Q: What is the target, and where does the binder sit?

A: It is a bacterial methylmalonyl-CoA epimerase. A 66-residue helical minibinder lies across several of its strands and the neighboring loops, a surface mixing aromatic, polar and acidic side chains.

Q: The target sequence is MKIDHINFNVSNLNQSVEFYKKIFGLEEKESGTSNASGNKYKIIGHPEKFYLCLYENTDNVKQNGFNHFGINVDNFQEMIELLRKNKVKIHYGGVVDWPESKSAYIEGPDGEEIEITQFFGGKLN

The starting binder is PSRQLLRDFRDVAYEAYRLVNYGPEASLITPEQAIEALKKIIKEFKKAGGSEENIKYLEDLLRRLQ

Structure prediction before any mutation:
């Protein structure tokens, strides 16, 4: 298994994206606006290594930072069975079916959200 | 459901979950914003043939916020 992505909130999206591009050479893979919140976002990454999912938030900036992280697993169904056997609650009513991948969202002991992914990057592009 | 709709689904569900379980300081959106967003995403998710289990979860969050 491997780290899939990290999702976090930043106060200035363009500034953050330019920082990661300049320092780490990350490339933009997707951009848009959340229809739920109106917040702009960009997904940037290093091909086949990891993604960063950055959402712009200018209100209550003290709450910016970590949102959740993703772990890509080798056998998604076996992981789901392990979670249920250990009574780990799967959020959002169960598995979320993305167009080309599945995800399960769980909460760690300190309230951290973890996304378990069937395929790396949800087969983004 | 489209990739964008699923992203909206998870984003709304996360913020609403934090409001309900950890209070207003744990979420980027207000309860009023969460209620409006939940109503919208539930309607769109149903129209797109989204999972009944995912929809039921959102409906429970909406009920708990109202």
């Amino acid at each position: 298994m491997k780290i899939d992505h990290i999702n976090f909130n930043v106060s200035n999206l363009n500034q953050s994206v330019e920082f990661y591009k300049k320092i780490f050479g990350l490339e933009e893979k997707e951009s848009g606006t959340s229809n739920a919140s109106g917040n702009k976002y960009k997904i940037i990454g290093h091909p086949e290594k990891f993604y960063l999912c950055l959402y712009e938030n200018t209100d209550n900036v003290k709450q910016n930072g970590f949102n959740h992280f993703g772990i890509n697993v080798d056998n998604f169904q076996e992981m789901i069975e392990l979670l249920r056997k250990n009574k780990v609650k799967i959020h959002y009513g169960g598995v979320v079916d993305w167009p080309e991948s599945k995800s399960a969202y769980i909460e760690g002991p300190d309230g951290e959200e973890i996304e378990i992914t069937q395929f790396f990057g949800g087969k983004l592009n | 459901p489209s990739r964008q709709l699923l992203r909206d689904f998870r984003d709304v569900a996360y913020e609403a979950y934090r409001l309900v379980n950890y209070g207003p300081e744990a979420s980027l959106i207000t309860p009023e914003q969460a209620i409006e967003a939940l109503k919208k995403i539930i309607k769109e998710f149903k129209k797109a043939g989204g999972s009944e289990e995912n929809i039921k979860y959102l409906e429970d969050l909406l009920r708990r916020l109202q």

What kind of evidence do we have?

A: Every structure and outcome here is computed, and none is measured. Each mutant is compared with the parent, the best binder so far. Mutations are always in the binder, and the residues they contact belong to the target.

Q: What does Q4R+A13L do?

A: Predicted affinity falls sharply. In the parent's first helix, Q4 hydrogen-bonds to the target's T33 backbone and A13 rests against Y92. The mutant has no reliable modelled placement, so neither larger side chain can be singled out.

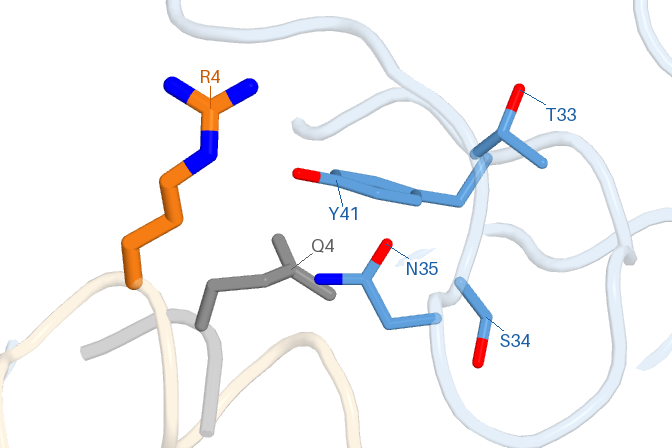
Q4R near target T33, N35 and Y41, with the old side chain gray, the new one orange and target residues blue. In every panel, a dashed line is a polar contact in that particular model; only those that persist from model to model count as bonds in the text.

Q: And F9Y+R10Y?

A: The pair is computed to be strongly unfavorable. F9 originally touches the target's Y92 and V96, while R10 hydrogen-bonds to N67 and H68 and forms a salt bridge with E113. Tyrosine cannot supply that charge, but the mutant's position is too uncertain to establish a cause.

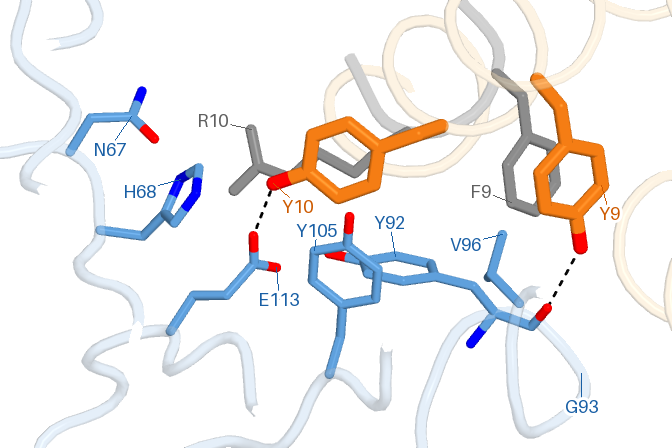
F9Y+R10Y with target H68, Y92, V96 and E113.

Q: What about N54W, in the third helix?

A: Predicted affinity falls. Tryptophan trades a hydrogen bond to the target's Y92 backbone for one to V95, and leans on V96. Binder D8 and R10 also lose hydrogen bonds, so the bulky ring may shift the first helix.

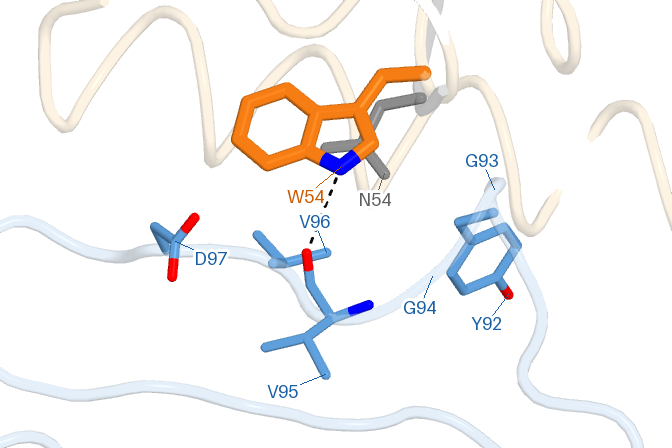
N54W beside target Y92, V95 and V96.

Q: How does N54D+Y57F fare?

A: It is computed to be very unfavorable. Aspartate lacks the amide donor N54 can offer the target's Y92 backbone, and phenylalanine removes the hydroxyl from a ring lying against Y92 and G93. Either could matter, and no dependable complex emerges to separate them.

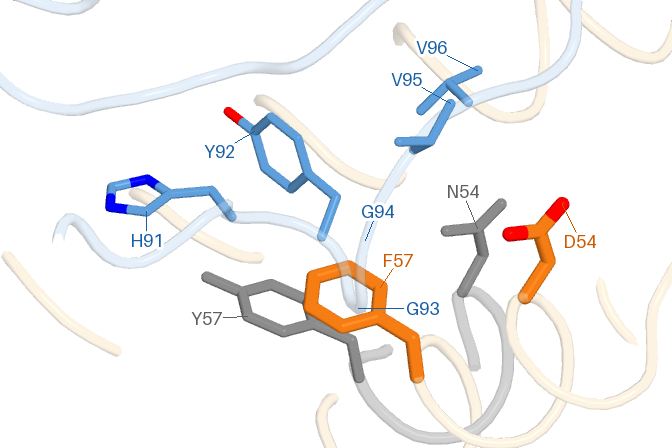
N54D+Y57F near target Y92 and G93.

Q: What happens with R10F?

A: Predicted affinity drops. The ring fits against the target's H68, Y92 and Y105, but arginine's hydrogen bonds and E113 salt bridge disappear. Aromatic contact apparently does not repay that loss.

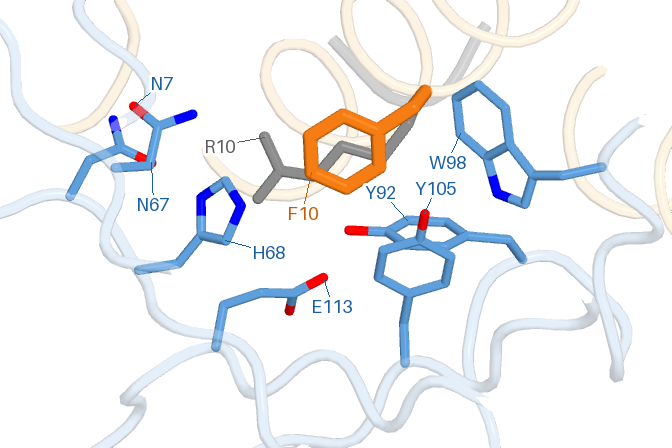
R10F among target H68, Y92, Y105 and E113.

Q: And L28I, in the loop after the first helix?

A: Predicted affinity is essentially unchanged. Isoleucine keeps leucine's contact with the target's N57 and also reaches N9 and Q63. The extra contacts bring no clear gain, and the parent stays.

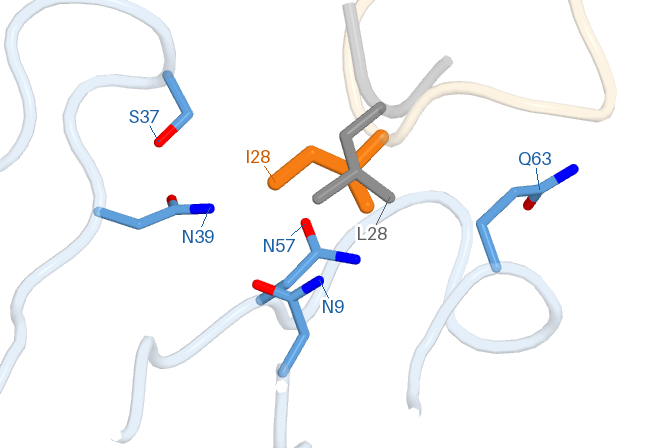
L28I with target N9, N57 and Q63.

Q: What does Y17K do?

A: It is computed to be about neutral. Lysine stays against the target's H91 and replaces tyrosine's hydrogen bond to E107 with a salt bridge to E113. That looks like an even trade between acidic partners, and Y17 remains.

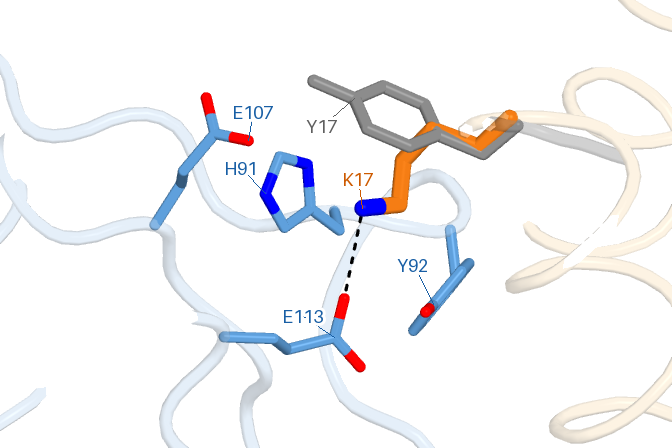
Y17K near target H91, E107 and E113.

Q: How about D8G+Y14R?

A: Predicted affinity rises, making this the new parent. Glycine gives up D8's hydrogen bonds to the target's N35. R14 exchanges tyrosine's bond to the N67 backbone for one to H68 and forms a salt bridge with E113, while binder R10 now pairs with E115. A positive charge plausibly suits this acidic patch, though neither mutation is tested alone.

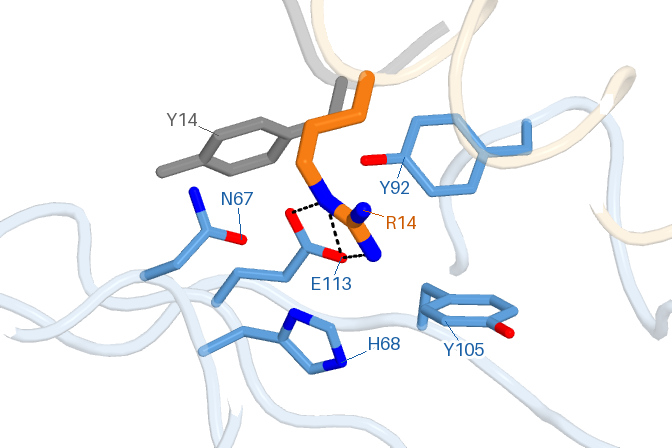
Y14R with target N67, H68 and E113.

Q: What about L6M+N54Q?

A: Predicted affinity holds about level, so neither is kept. Methionine retains leucine's contact with the target's W98 but loses P99. The longer glutamine hydrogen-bonds to the backbone of V95 instead of Y92, perhaps an equivalent attachment.

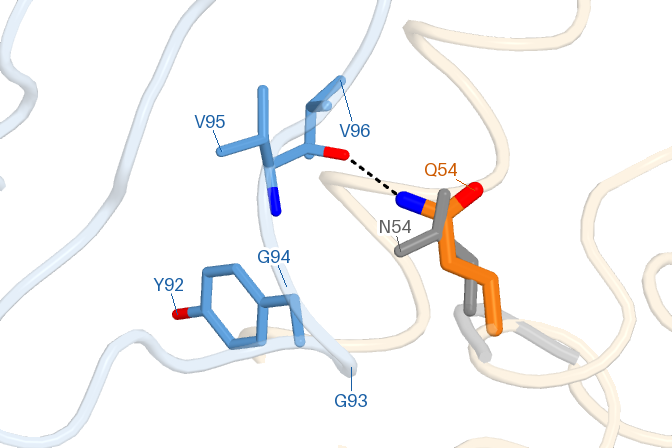
N54Q beside target Y92, G93 and V95.

Q: And R10V?

A: It is computed to be favorable and carries forward. Valine gives up the salt bridge to the target's E115, keeps contact with Y105 and adds V96. A compact nonpolar group may fit here better than phenylalanine's ring. The parent also differs now: binder R14 pairs with E113, possibly making R10's charge dispensable.

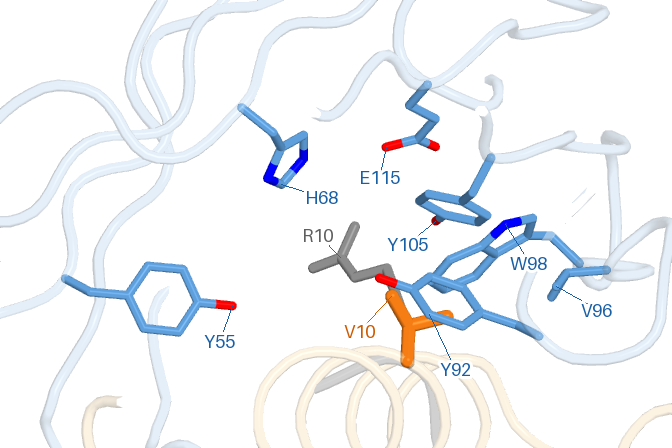
R10V among target V96, Y105 and E115.

Q: What comes of L28E+E53F?

A: Predicted affinity falls. E28 hydrogen-bonds to the target's N9 and N57 but loses leucine's snug contact with them and Q63. Position 53 only grazes G93 with either side chain. That points toward the loop mutation without isolating it.

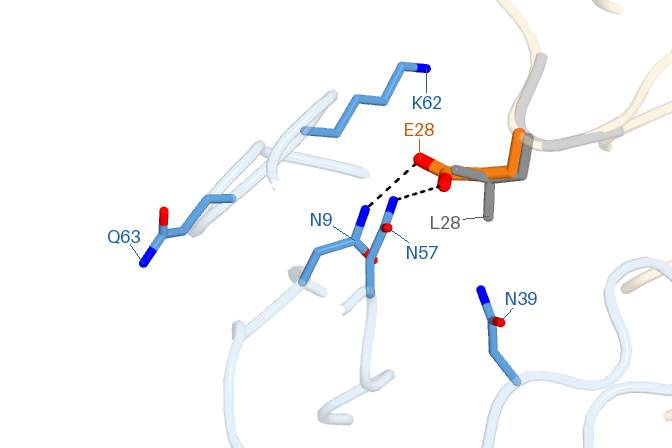
L28E near target N9, N57 and Q63.

Q: How does Y22K+L28I do?

A: The pair is computed to be favorable, and both join the parent. At the end of the first helix, lysine turns tyrosine's hydrogen bond with the target's E107 into a salt bridge and also bonds to the G111 backbone. I28 holds N57 and Q63 but leaves N9. L28I was neutral in an earlier parent, which suggests, without proving, that lysine provides the gain.

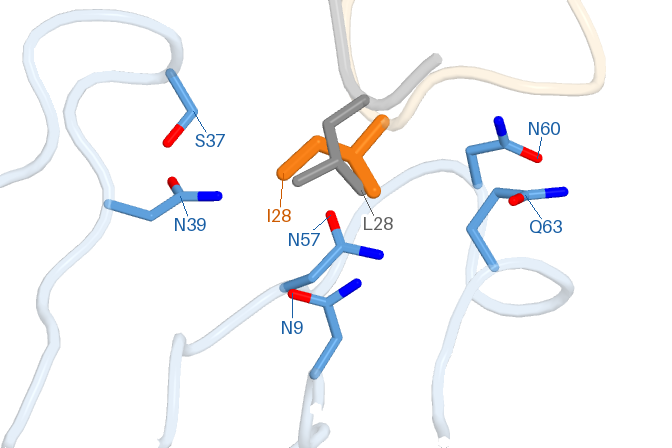
L28I beside target N9, N57 and Q63.

Q: And D11E+A13Y?

A: Predicted affinity falls steeply. E11 preserves aspartate's hydrogen bonds to the target's S34 and Y55 and adds one to the N35 backbone. Y13 touches Y92 as alanine does, but binder N54 and Y57 lose their hold on it. The ring may crowd them out, although glutamate's share is unknown.

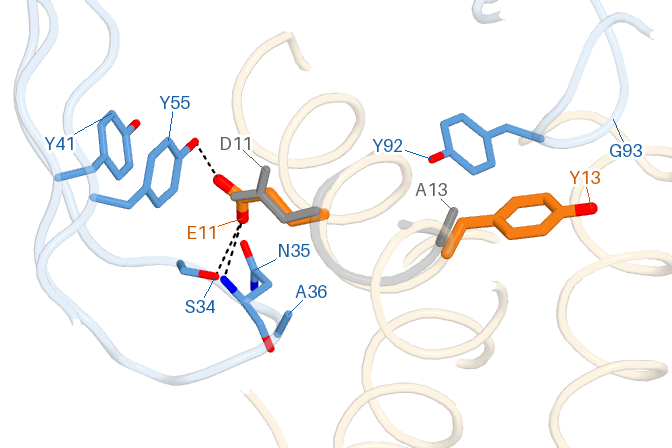
D11E+A13Y with target S34, N35, Y55 and Y92.

Q: What does I28E do?

A: It is computed to be unfavorable. Glutamate hydrogen-bonds to the target's N9 but abandons N57 and Q63, and binder S27 loses its backbone bond to N60. As with the earlier glutamate, a polar bond seems a poor substitute for close nonpolar contact, even among amides.

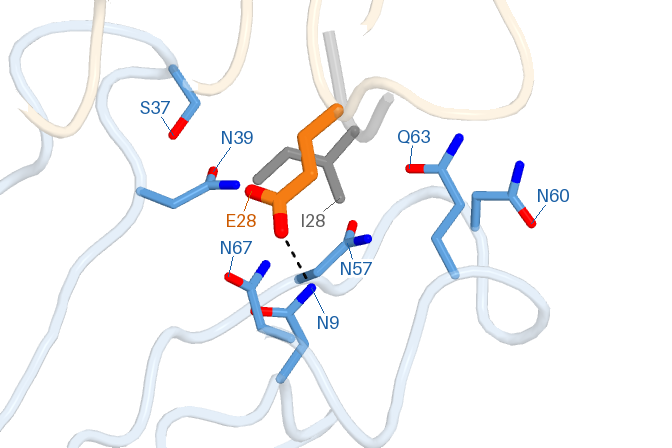
I28E near target N9, N57, N60 and Q63.

Q: What about I28L+I41L?

A: Predicted affinity declines. Leucine at 28 keeps the target's Q63 and swaps N57 for N9. Position 41, in the second helix, goes from brushing N35 to no lasting contact. Since leucine and isoleucine were comparable at 28 before, I41L may disturb the binder's own packing, but the contacts don't settle it.

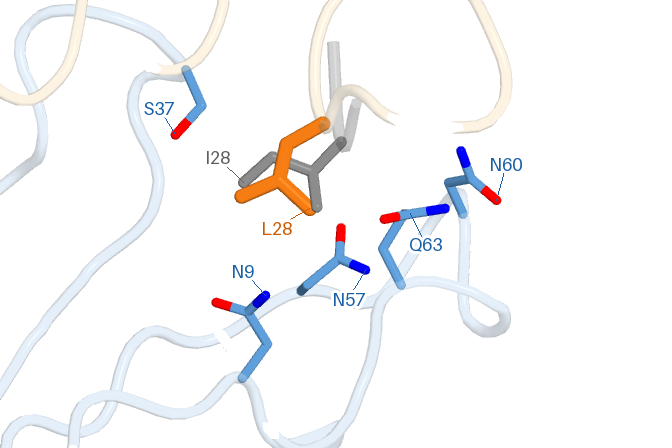
I28L with target N9, N57 and Q63.

Q: And D11I?

A: The mutation is computed to be unfavorable. Isoleucine still touches the target's Y55 but cannot hydrogen-bond to it or to S34, and binder I29 slips off A36 and S37. Those hydroxyls probably need a polar partner.

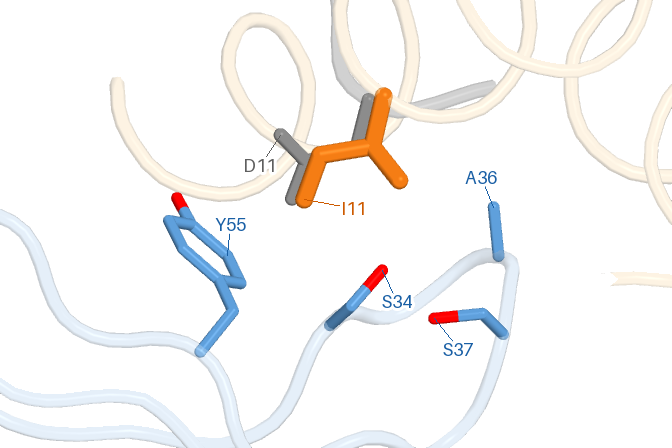
D11I beside target S34 and Y55.

Q: How does R14H+I28P fare?

A: Predicted affinity falls a long way. Histidine hydrogen-bonds to the target's N67 and E113, but, being shorter and mostly uncharged, loses arginine's salt bridge and H68 contacts. Proline hardly reaches N57 and leaves Q63. Both losses could contribute.

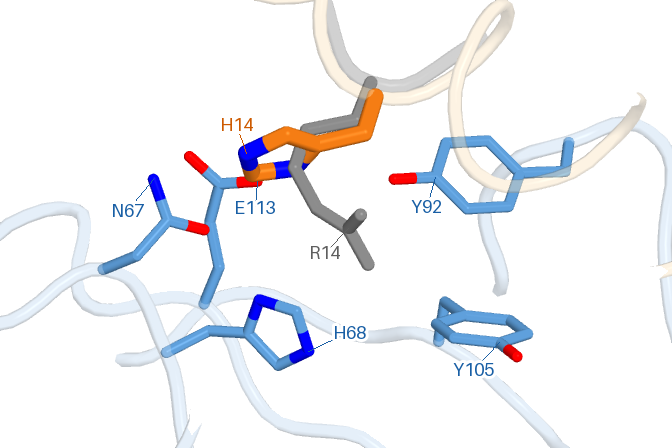
R14H near target N67, H68 and E113.

Q: Which design is best overall?

A: The one carrying D8G+R10V+Y14R+Y22K+L28I. Its predicted affinity is far above the start's, and its interface is modelled with confidence.

Its sequence is PSRQLLRGFVDVAREAYRLVNKGPEASIITPEQAIEALKKIIKEFKKAGGSEENIKYLEDLLRRLQ

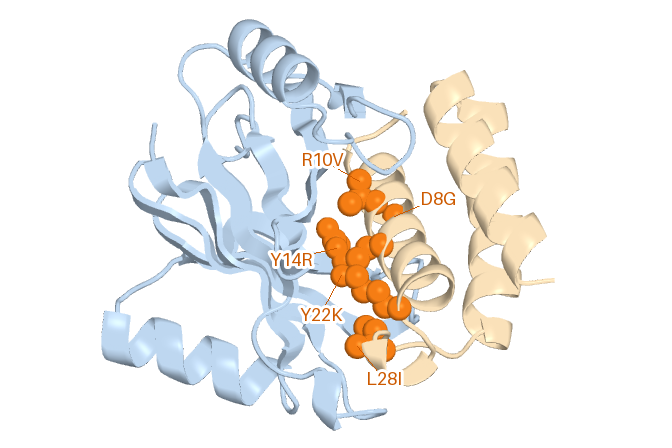
The whole final complex, with the target pale blue, the binder pale orange and side chains that differ from the start as orange spheres.

Q: So what does this target want from a binder?

A: The predictions favor a first helix that presents positive charges to the target's acids: binder R14 and R18 to E113, K22 to E107, and R7 to E30. Between them, they favor compact, nonpolar V10 against the target's V96 and Y105, and D11 accepting hydrogen bonds from S34 and Y55.

Binder R3, L6 and R7 cover the target's W98, while F9, A13, N54 and Y57 surround Y92. In the loop, a branched nonpolar residue at 28 suits the target's N57 and Q63. Lysine at 17 is tolerated, as is methionine at 6 together with glutamine at 54.

The predictions argue against an aromatic ring at 10, tryptophan at 54, isoleucine at 11 and glutamate at 28. Enlarging A13 and the pair R14H+I28P also look risky, though that evidence comes only from double mutants.